# Shaping a minibinder against cytochrome c551

This site on cytochrome c551, from Betaproteobacteria, posed a mixed chemical problem. Much of it lay in loops, where nonpolar isoleucine, valine and proline side chains sat among exposed backbone groups, an asparagine and a lysine. A binder had to cover the greasy patches while offering partners to the polar groups it took away from water.

Target sequence: MIKYLLPLFLICTPLAFAEDGAKVAAKYNCLGCHAIDTKIVGPAYKEVAAKYRGQKDAEAMLMKEVRSGLPGGKWGKIPMPAQQIEEKDLKIIVRWVLSH

Starting minibinder, 93 residues: GIEEEIEREIQEAFERALKEDFTNEEKGQYLHTAFWSVMQRHKGNKSPEVVRILKRLARKKMGEMAREMGDEKVFEKEANRALRLIMRIFLNQ

All structures and outcomes here were computed, and none was measured in a laboratory.

The starting binder met the target mainly through helix 2, using E26, Q29, Y30, H32, T33, W36 and Q40. D21 and F22 joined in from the preceding loop, and R81 and I89 from helix 4. Each trial mutated the best design so far, called the parent, and was compared with it.

## Trial 1: H32F

For the H32F variant, the predicted strength of binding stayed about the same. On helix 2, H32 had hydrogen-bonded to the backbone of target G32 and rested against target V41. Phenylalanine lay against target G32 and C33 instead, while binder R81 left target I40 to bond with the G32 backbone, perhaps compensating. The mutation was not kept.

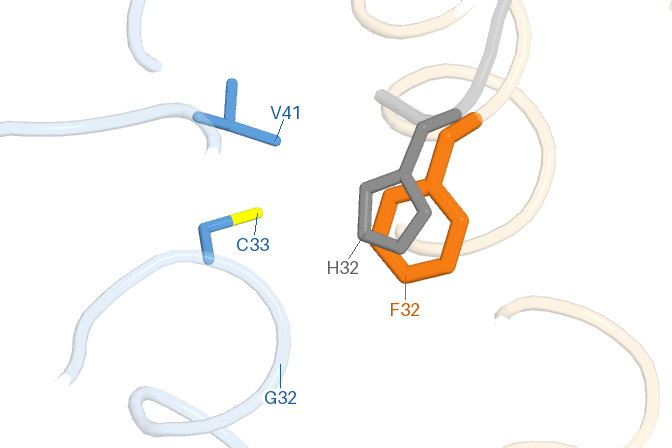
H32F near target G32, C33 and V41, with the old side chain in gray, the new one in orange and target residues in blue. Only one of the repeated predictions is pictured each time, with dashes for its possible hydrogen bonds; the text counts only contacts that most of the models share.

## Trial 2: S37V and G44E

With S37V and G44E, predicted binding improved relative to the parent. On helix 2, S37 had only grazed target P81, whereas valine settled against its nonpolar ring. Binder loop position 44 had no lasting target contact before or after. The valine offered the more visible explanation, but neither mutation was tested alone. Both were carried forward.

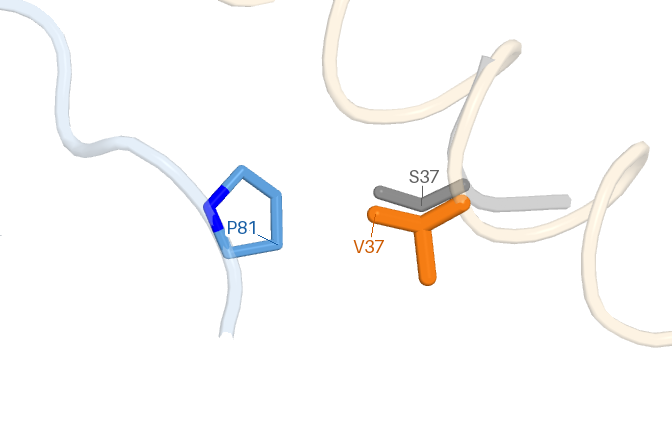
S37V beside target P81.

## Trial 3: H32F

In the new parent, H32F seemed to diminish predicted affinity greatly. Phenylalanine again lay against target G32 and C33 without a hydrogen bond, but this time binder R81 supplied no replacement. Binder W36 also lost contact with C33, and binder Q40 its bond to the backbone of target Y28. A mutation tolerated in one background could evidently be costly in another, and it was dropped.

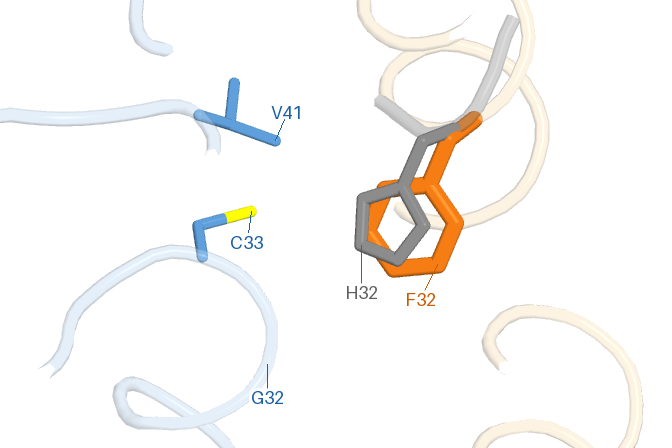
H32F with target G32, C33 and V41.

## Trial 4: D21S and E26I

When D21S and E26I were introduced into the parent, modelled binding declined sharply. Both original residues had held target K77, D21 through a backbone hydrogen bond and E26 through packing and a salt bridge. The variant could not be placed reliably on the target. Removing two negative charges near a lysine was a plausible cause, though their shares were unknown. Neither mutation was kept.

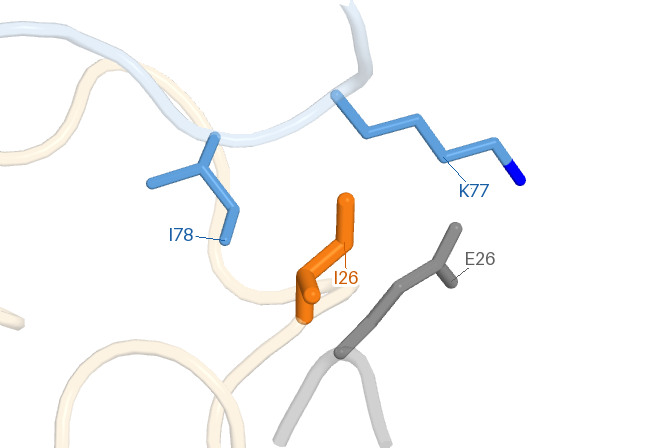
E26I near target K77 and I78.

## Trial 5: F22Q

For the F22Q variant, the computed strength of binding shrank greatly. In the binder's loop, F22 had leaned on target K77 and I78, whose hydrocarbon portions suit an aromatic ring. With glutamine, no dependable binding arrangement emerged, possibly because a polar amide was a poor match for that patch. F22 stayed.

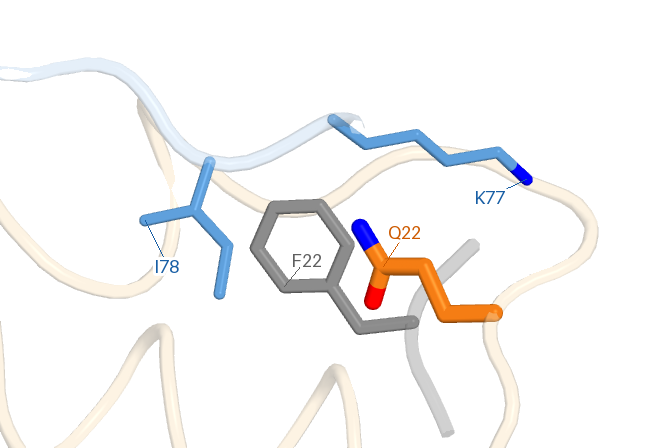
F22Q beside target K77 and I78.

## Trial 6: F22W and I89S

With F22W and I89S, predicted binding deteriorated severely relative to the parent. Tryptophan still covered target K77 and I78, but binder D21 lost its backbone bond to K77. On helix 4, serine scarcely reached target N29, where I89 had packed. Binder E26 gained contact with target I78. Either mutation could have done the harm, and both were discarded.

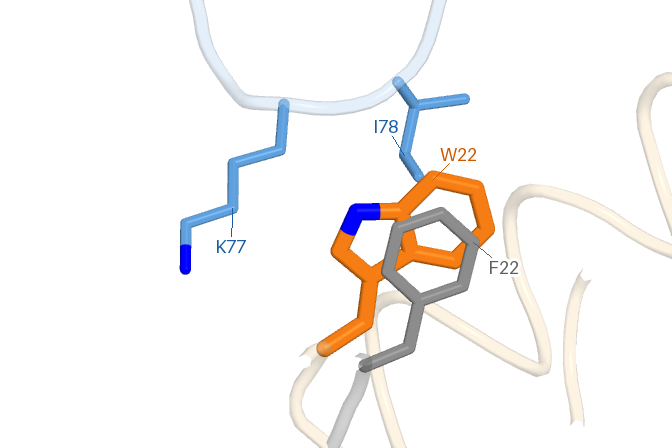
F22W with target K77 and I78.

## Trial 7: F22G

F22G seemed to diminish modelled affinity. Lacking a side chain, glycine only brushed target K77, and both it and binder Y30 lost contact with target I78. The phenyl ring may therefore have supported a neighbor as well as making its own contacts. The penalty was milder than with glutamine, but the parent was retained.

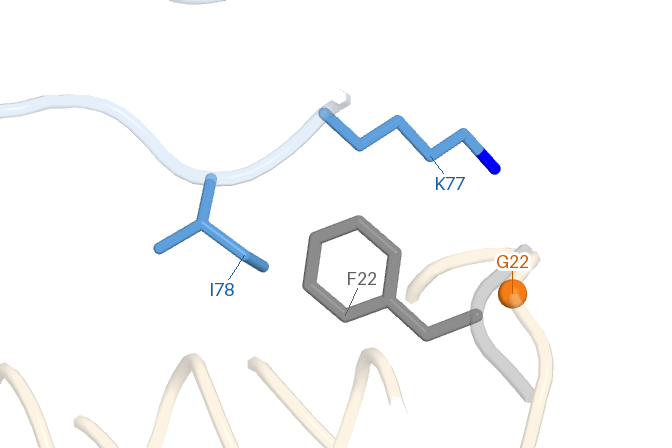
F22G near target K77 and I78.

## Trial 8: I89T

When I89T was introduced, predicted binding to the target declined. Threonine replaced the isoleucine's packing against target N29 with a hydrogen bond, and binder K43 gained another to the backbone of target K27. Hydrogen bonds must compete with water, so these may have been worth less than the lost packing. I89 stayed.

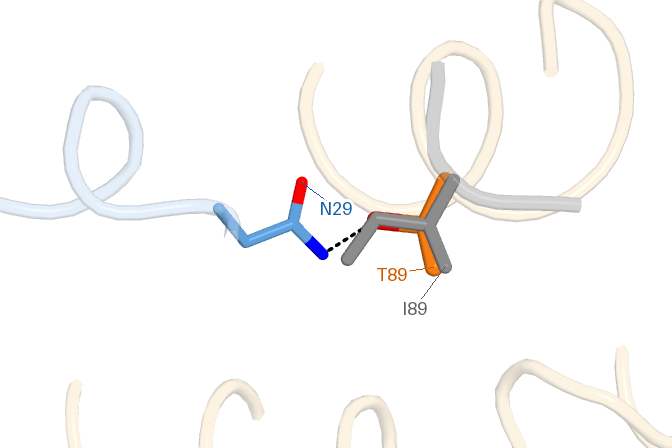
I89T beside target N29.

## Trial 9: Q29R

For the Q29R variant, the expected strength of binding fell steeply. On helix 2, Q29 had hydrogen-bonded to the backbone of target I40 while lying against target V41. Arginine left the binder's placement uncertain, suggesting that a longer, charged side chain could not reproduce the neutral amide's fit. It was not kept.

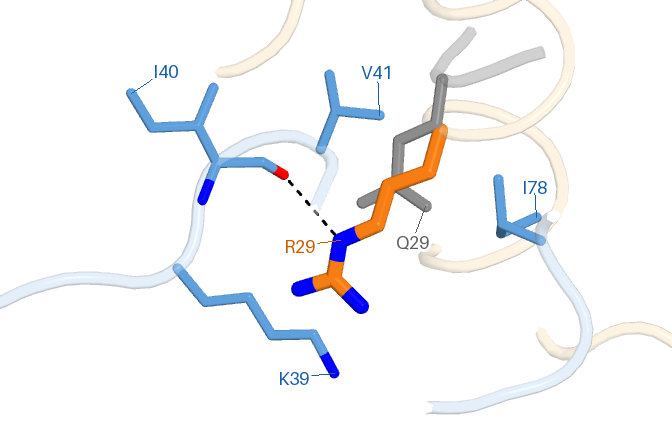
Q29R among target K39, I40, V41 and I78.

## Trial 10: I89H

With I89H, computed binding deteriorated relative to the parent. Histidine made only marginal contact with target N29. Its flat, polar ring apparently could not fill the space as the branched hydrocarbon of isoleucine had, and the parent stood.

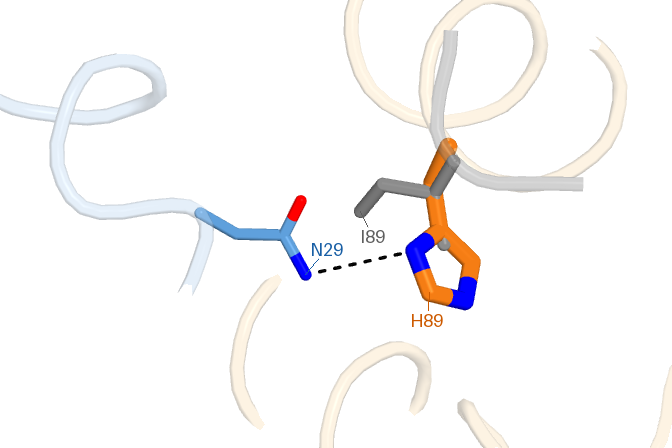
I89H near target N29.

## Trial 11: I89S

I89S alone seemed to reduce predicted affinity. The small serine hardly met target N29, although binder Q40 gained packing there. This loss was smaller than that of the pair in trial 6, implying that F22W had added a cost of its own. Isoleucine was again retained.

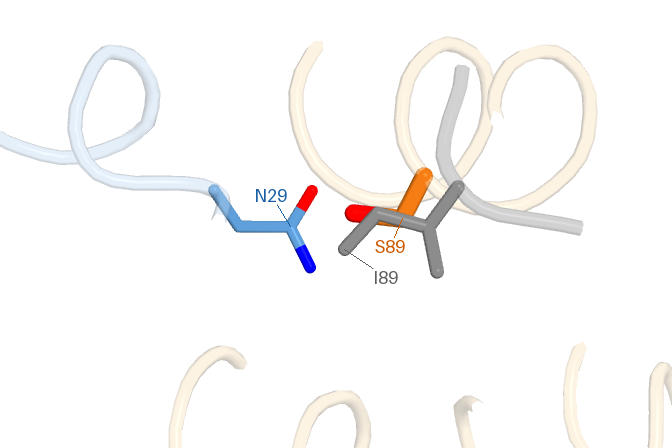
I89S with target N29.

## Trial 12: Q29F

When Q29F was introduced, modelled binding declined drastically. No trustworthy bound structure emerged, and a phenyl ring could not have supplied the glutamine's hydrogen bond to the backbone of target I40. Together with Q29R, this suggested a need for a slim, neutral, polar side chain. Binder Q29 stayed.

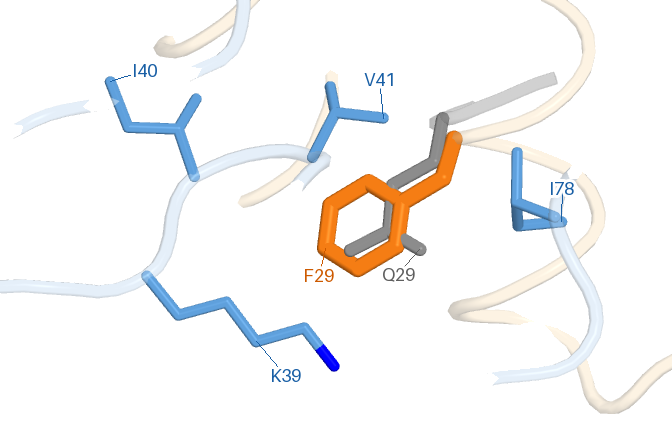
Q29F among target K39, I40, V41 and I78.

## Trial 13: W36T and Q40F

For the variant with W36T and Q40F, predicted binding strength shrank greatly. On helix 2, W36 had bonded to the backbone of target N29 and touched target N29, C33 and Q83. Binder Q40 had bonded to target N29 and the backbone of target Y28. The variant had no reliable placement, plausibly because this network was dismantled, but the two effects could not be separated. Both mutations were dropped.

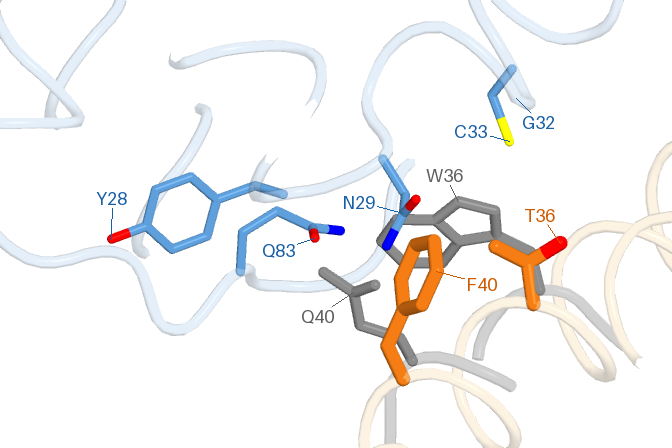
W36T and Q40F with target Y28, N29, G32, C33 and Q83.

## Trial 14: H32Y

With H32Y, predicted binding improved relative to the parent. Tyrosine preserved the histidine's hydrogen bond to the backbone of target G32 and its contact with target V41, and added packing against G32. Phenylalanine lacks only the hydroxyl and had brought no gain, so the benefit probably came from combining a broad ring with a hydrogen-bond donor. H32Y joined S37V and G44E in the parent.

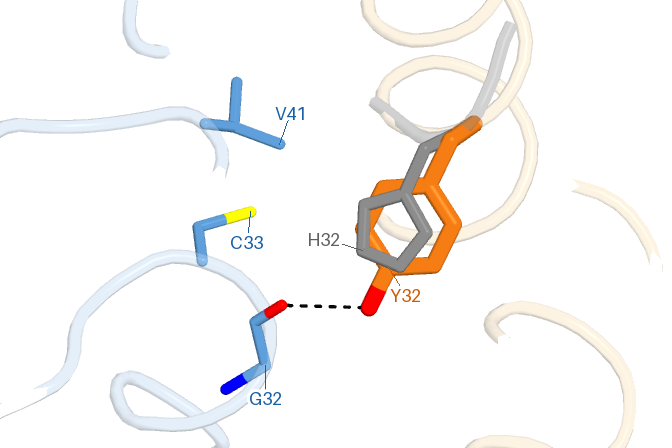
H32Y beside target G32, C33 and V41.

## Trial 15: Y30M and Q40S

Y30M and Q40S together seemed to diminish computed affinity severely. On helix 2, Y30 had spanned target I78 and P79, whereas methionine reached only I78. Serine lost the glutamine's hydrogen bonds to target Y28 and N29. Binder F22 also parted from target I78, and binder W36 from target P81, suggesting a wider loosening that could not be assigned to either mutation. Neither was kept.

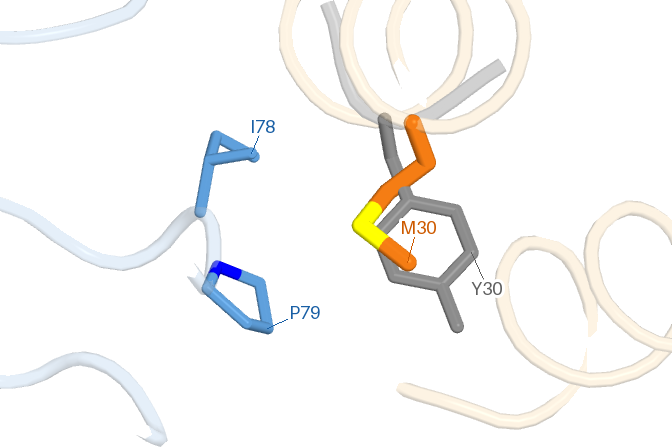
Y30M near target I78 and P79.

## Trial 16: V50M

When V50M was introduced, predicted binding declined sharply. Neither residue at this helix 3 position made sustained contact with the target. Binder Q40 lost its bond to the backbone of target Y28, while binder Q93 gained one to target N29. These shifts did not readily explain so large a loss. V50 stayed.

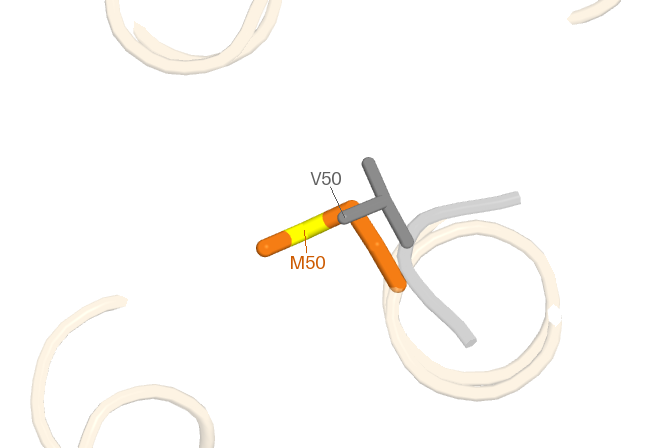
V50M, with no target residue close enough to be drawn.

## Trial 17: V37E

For the V37E variant, the modelled strength of binding dropped steeply. Valine had sat against target P81, which glutamate only skimmed. A carboxylate is costly to strip of water and finds no partner in a proline ring, so the result supported a nonpolar residue here. V37 was retained.

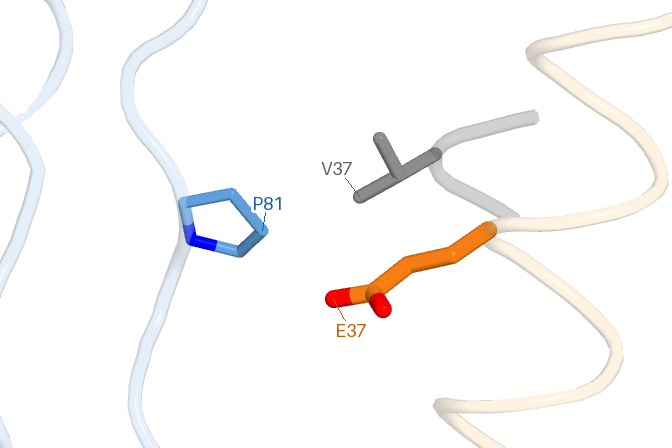
V37E beside target P81.

## Trial 18: Y32L and R81M

With Y32L and R81M, expected binding deteriorated greatly relative to the parent. Leucine lacked the ring and hydroxyl with which Y32 had engaged target G32 and V41, and methionine replaced the helix 4 arginine that had rested on target I40. The resulting complex was too uncertain to interpret, and neither mutation could be blamed alone. Both were discarded.

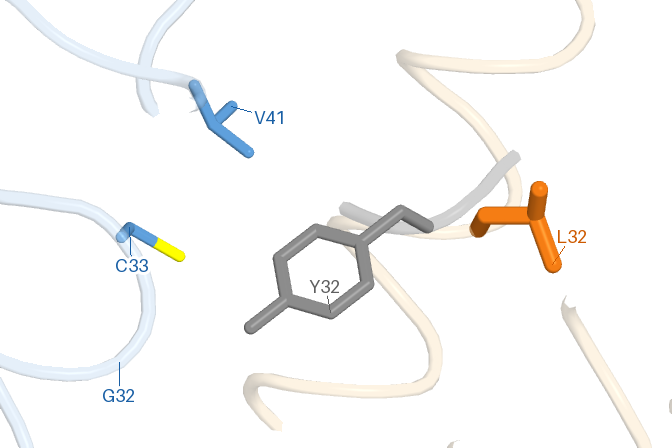
Y32L with target G32, C33 and V41.

## Trial 19: E78F

E78F seemed to enhance predicted affinity. On helix 4, E78 had made no persistent target contact, and phenylalanine only just reached target I40. A nonpolar ring may have been a better neighbor for that isoleucine than a charge, but so light a touch did not fully explain the gain. The mutation was kept.

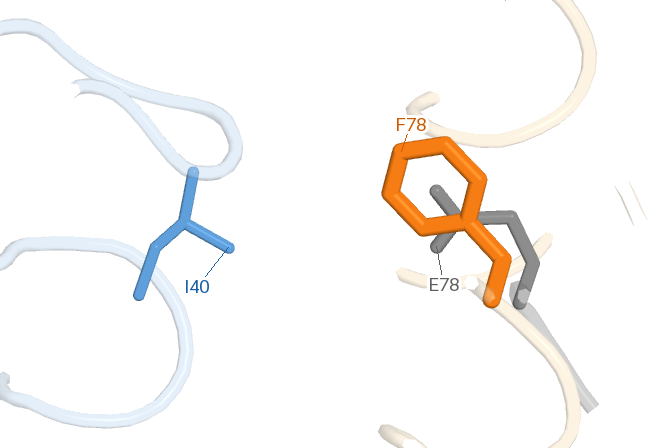
E78F near target I40.

## The final design and what the target wants

The best design carried H32Y, S37V, G44E and E78F. It was predicted to bind far better than the starting design, and its interface was modelled with confidence.

Final sequence: GIEEEIEREIQEAFERALKEDFTNEEKGQYLYTAFWVVMQRHKENKSPEVVRILKRLARKKMGEMAREMGDEKVFEKFANRALRLIMRIFLNQ

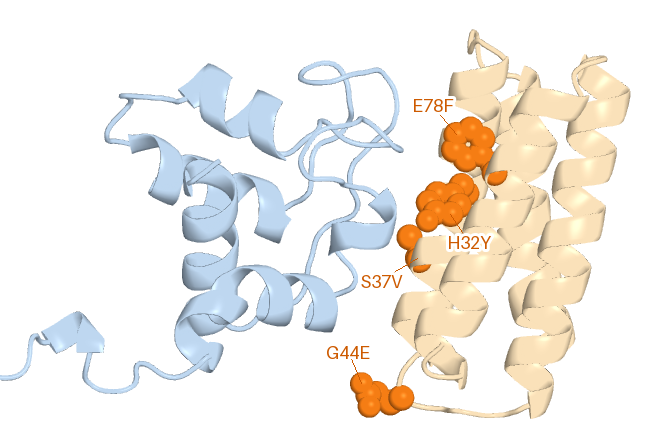
The whole final complex, with the target in pale blue, the binder in pale orange and side chains that differ from the start as orange spheres.

The predictions favored a helix 2 whose side chains both packed closely and hydrogen-bonded to the target's backbone: Q29 with target I40, Y32 with target G32, and W36 with target N29. They also favored nonpolar cover from binder F22 on target K77 and I78, V37 on target P81, and I89 on target N29, with phenylalanine at binder position 78 on the rim.

The favored design also kept binder D21 and E26 at target K77, Y30 across target I78 and P79, Q40 at target N29, and R81 on target I40. These were mutated only in pairs, so their individual importance remained uncertain. Binder T33, against target P81, went untested.

On the binder, the predictions argued against glutamine or glycine at 22, arginine or phenylalanine at 29, a ring without a donor at 32, a negative charge at 37, methionine at 50 and polar replacements at 89. Overall, they favored adding snug nonpolar contact while preserving the hydrogen bonds from binder positions 29, 32 and 36 to the target's backbone.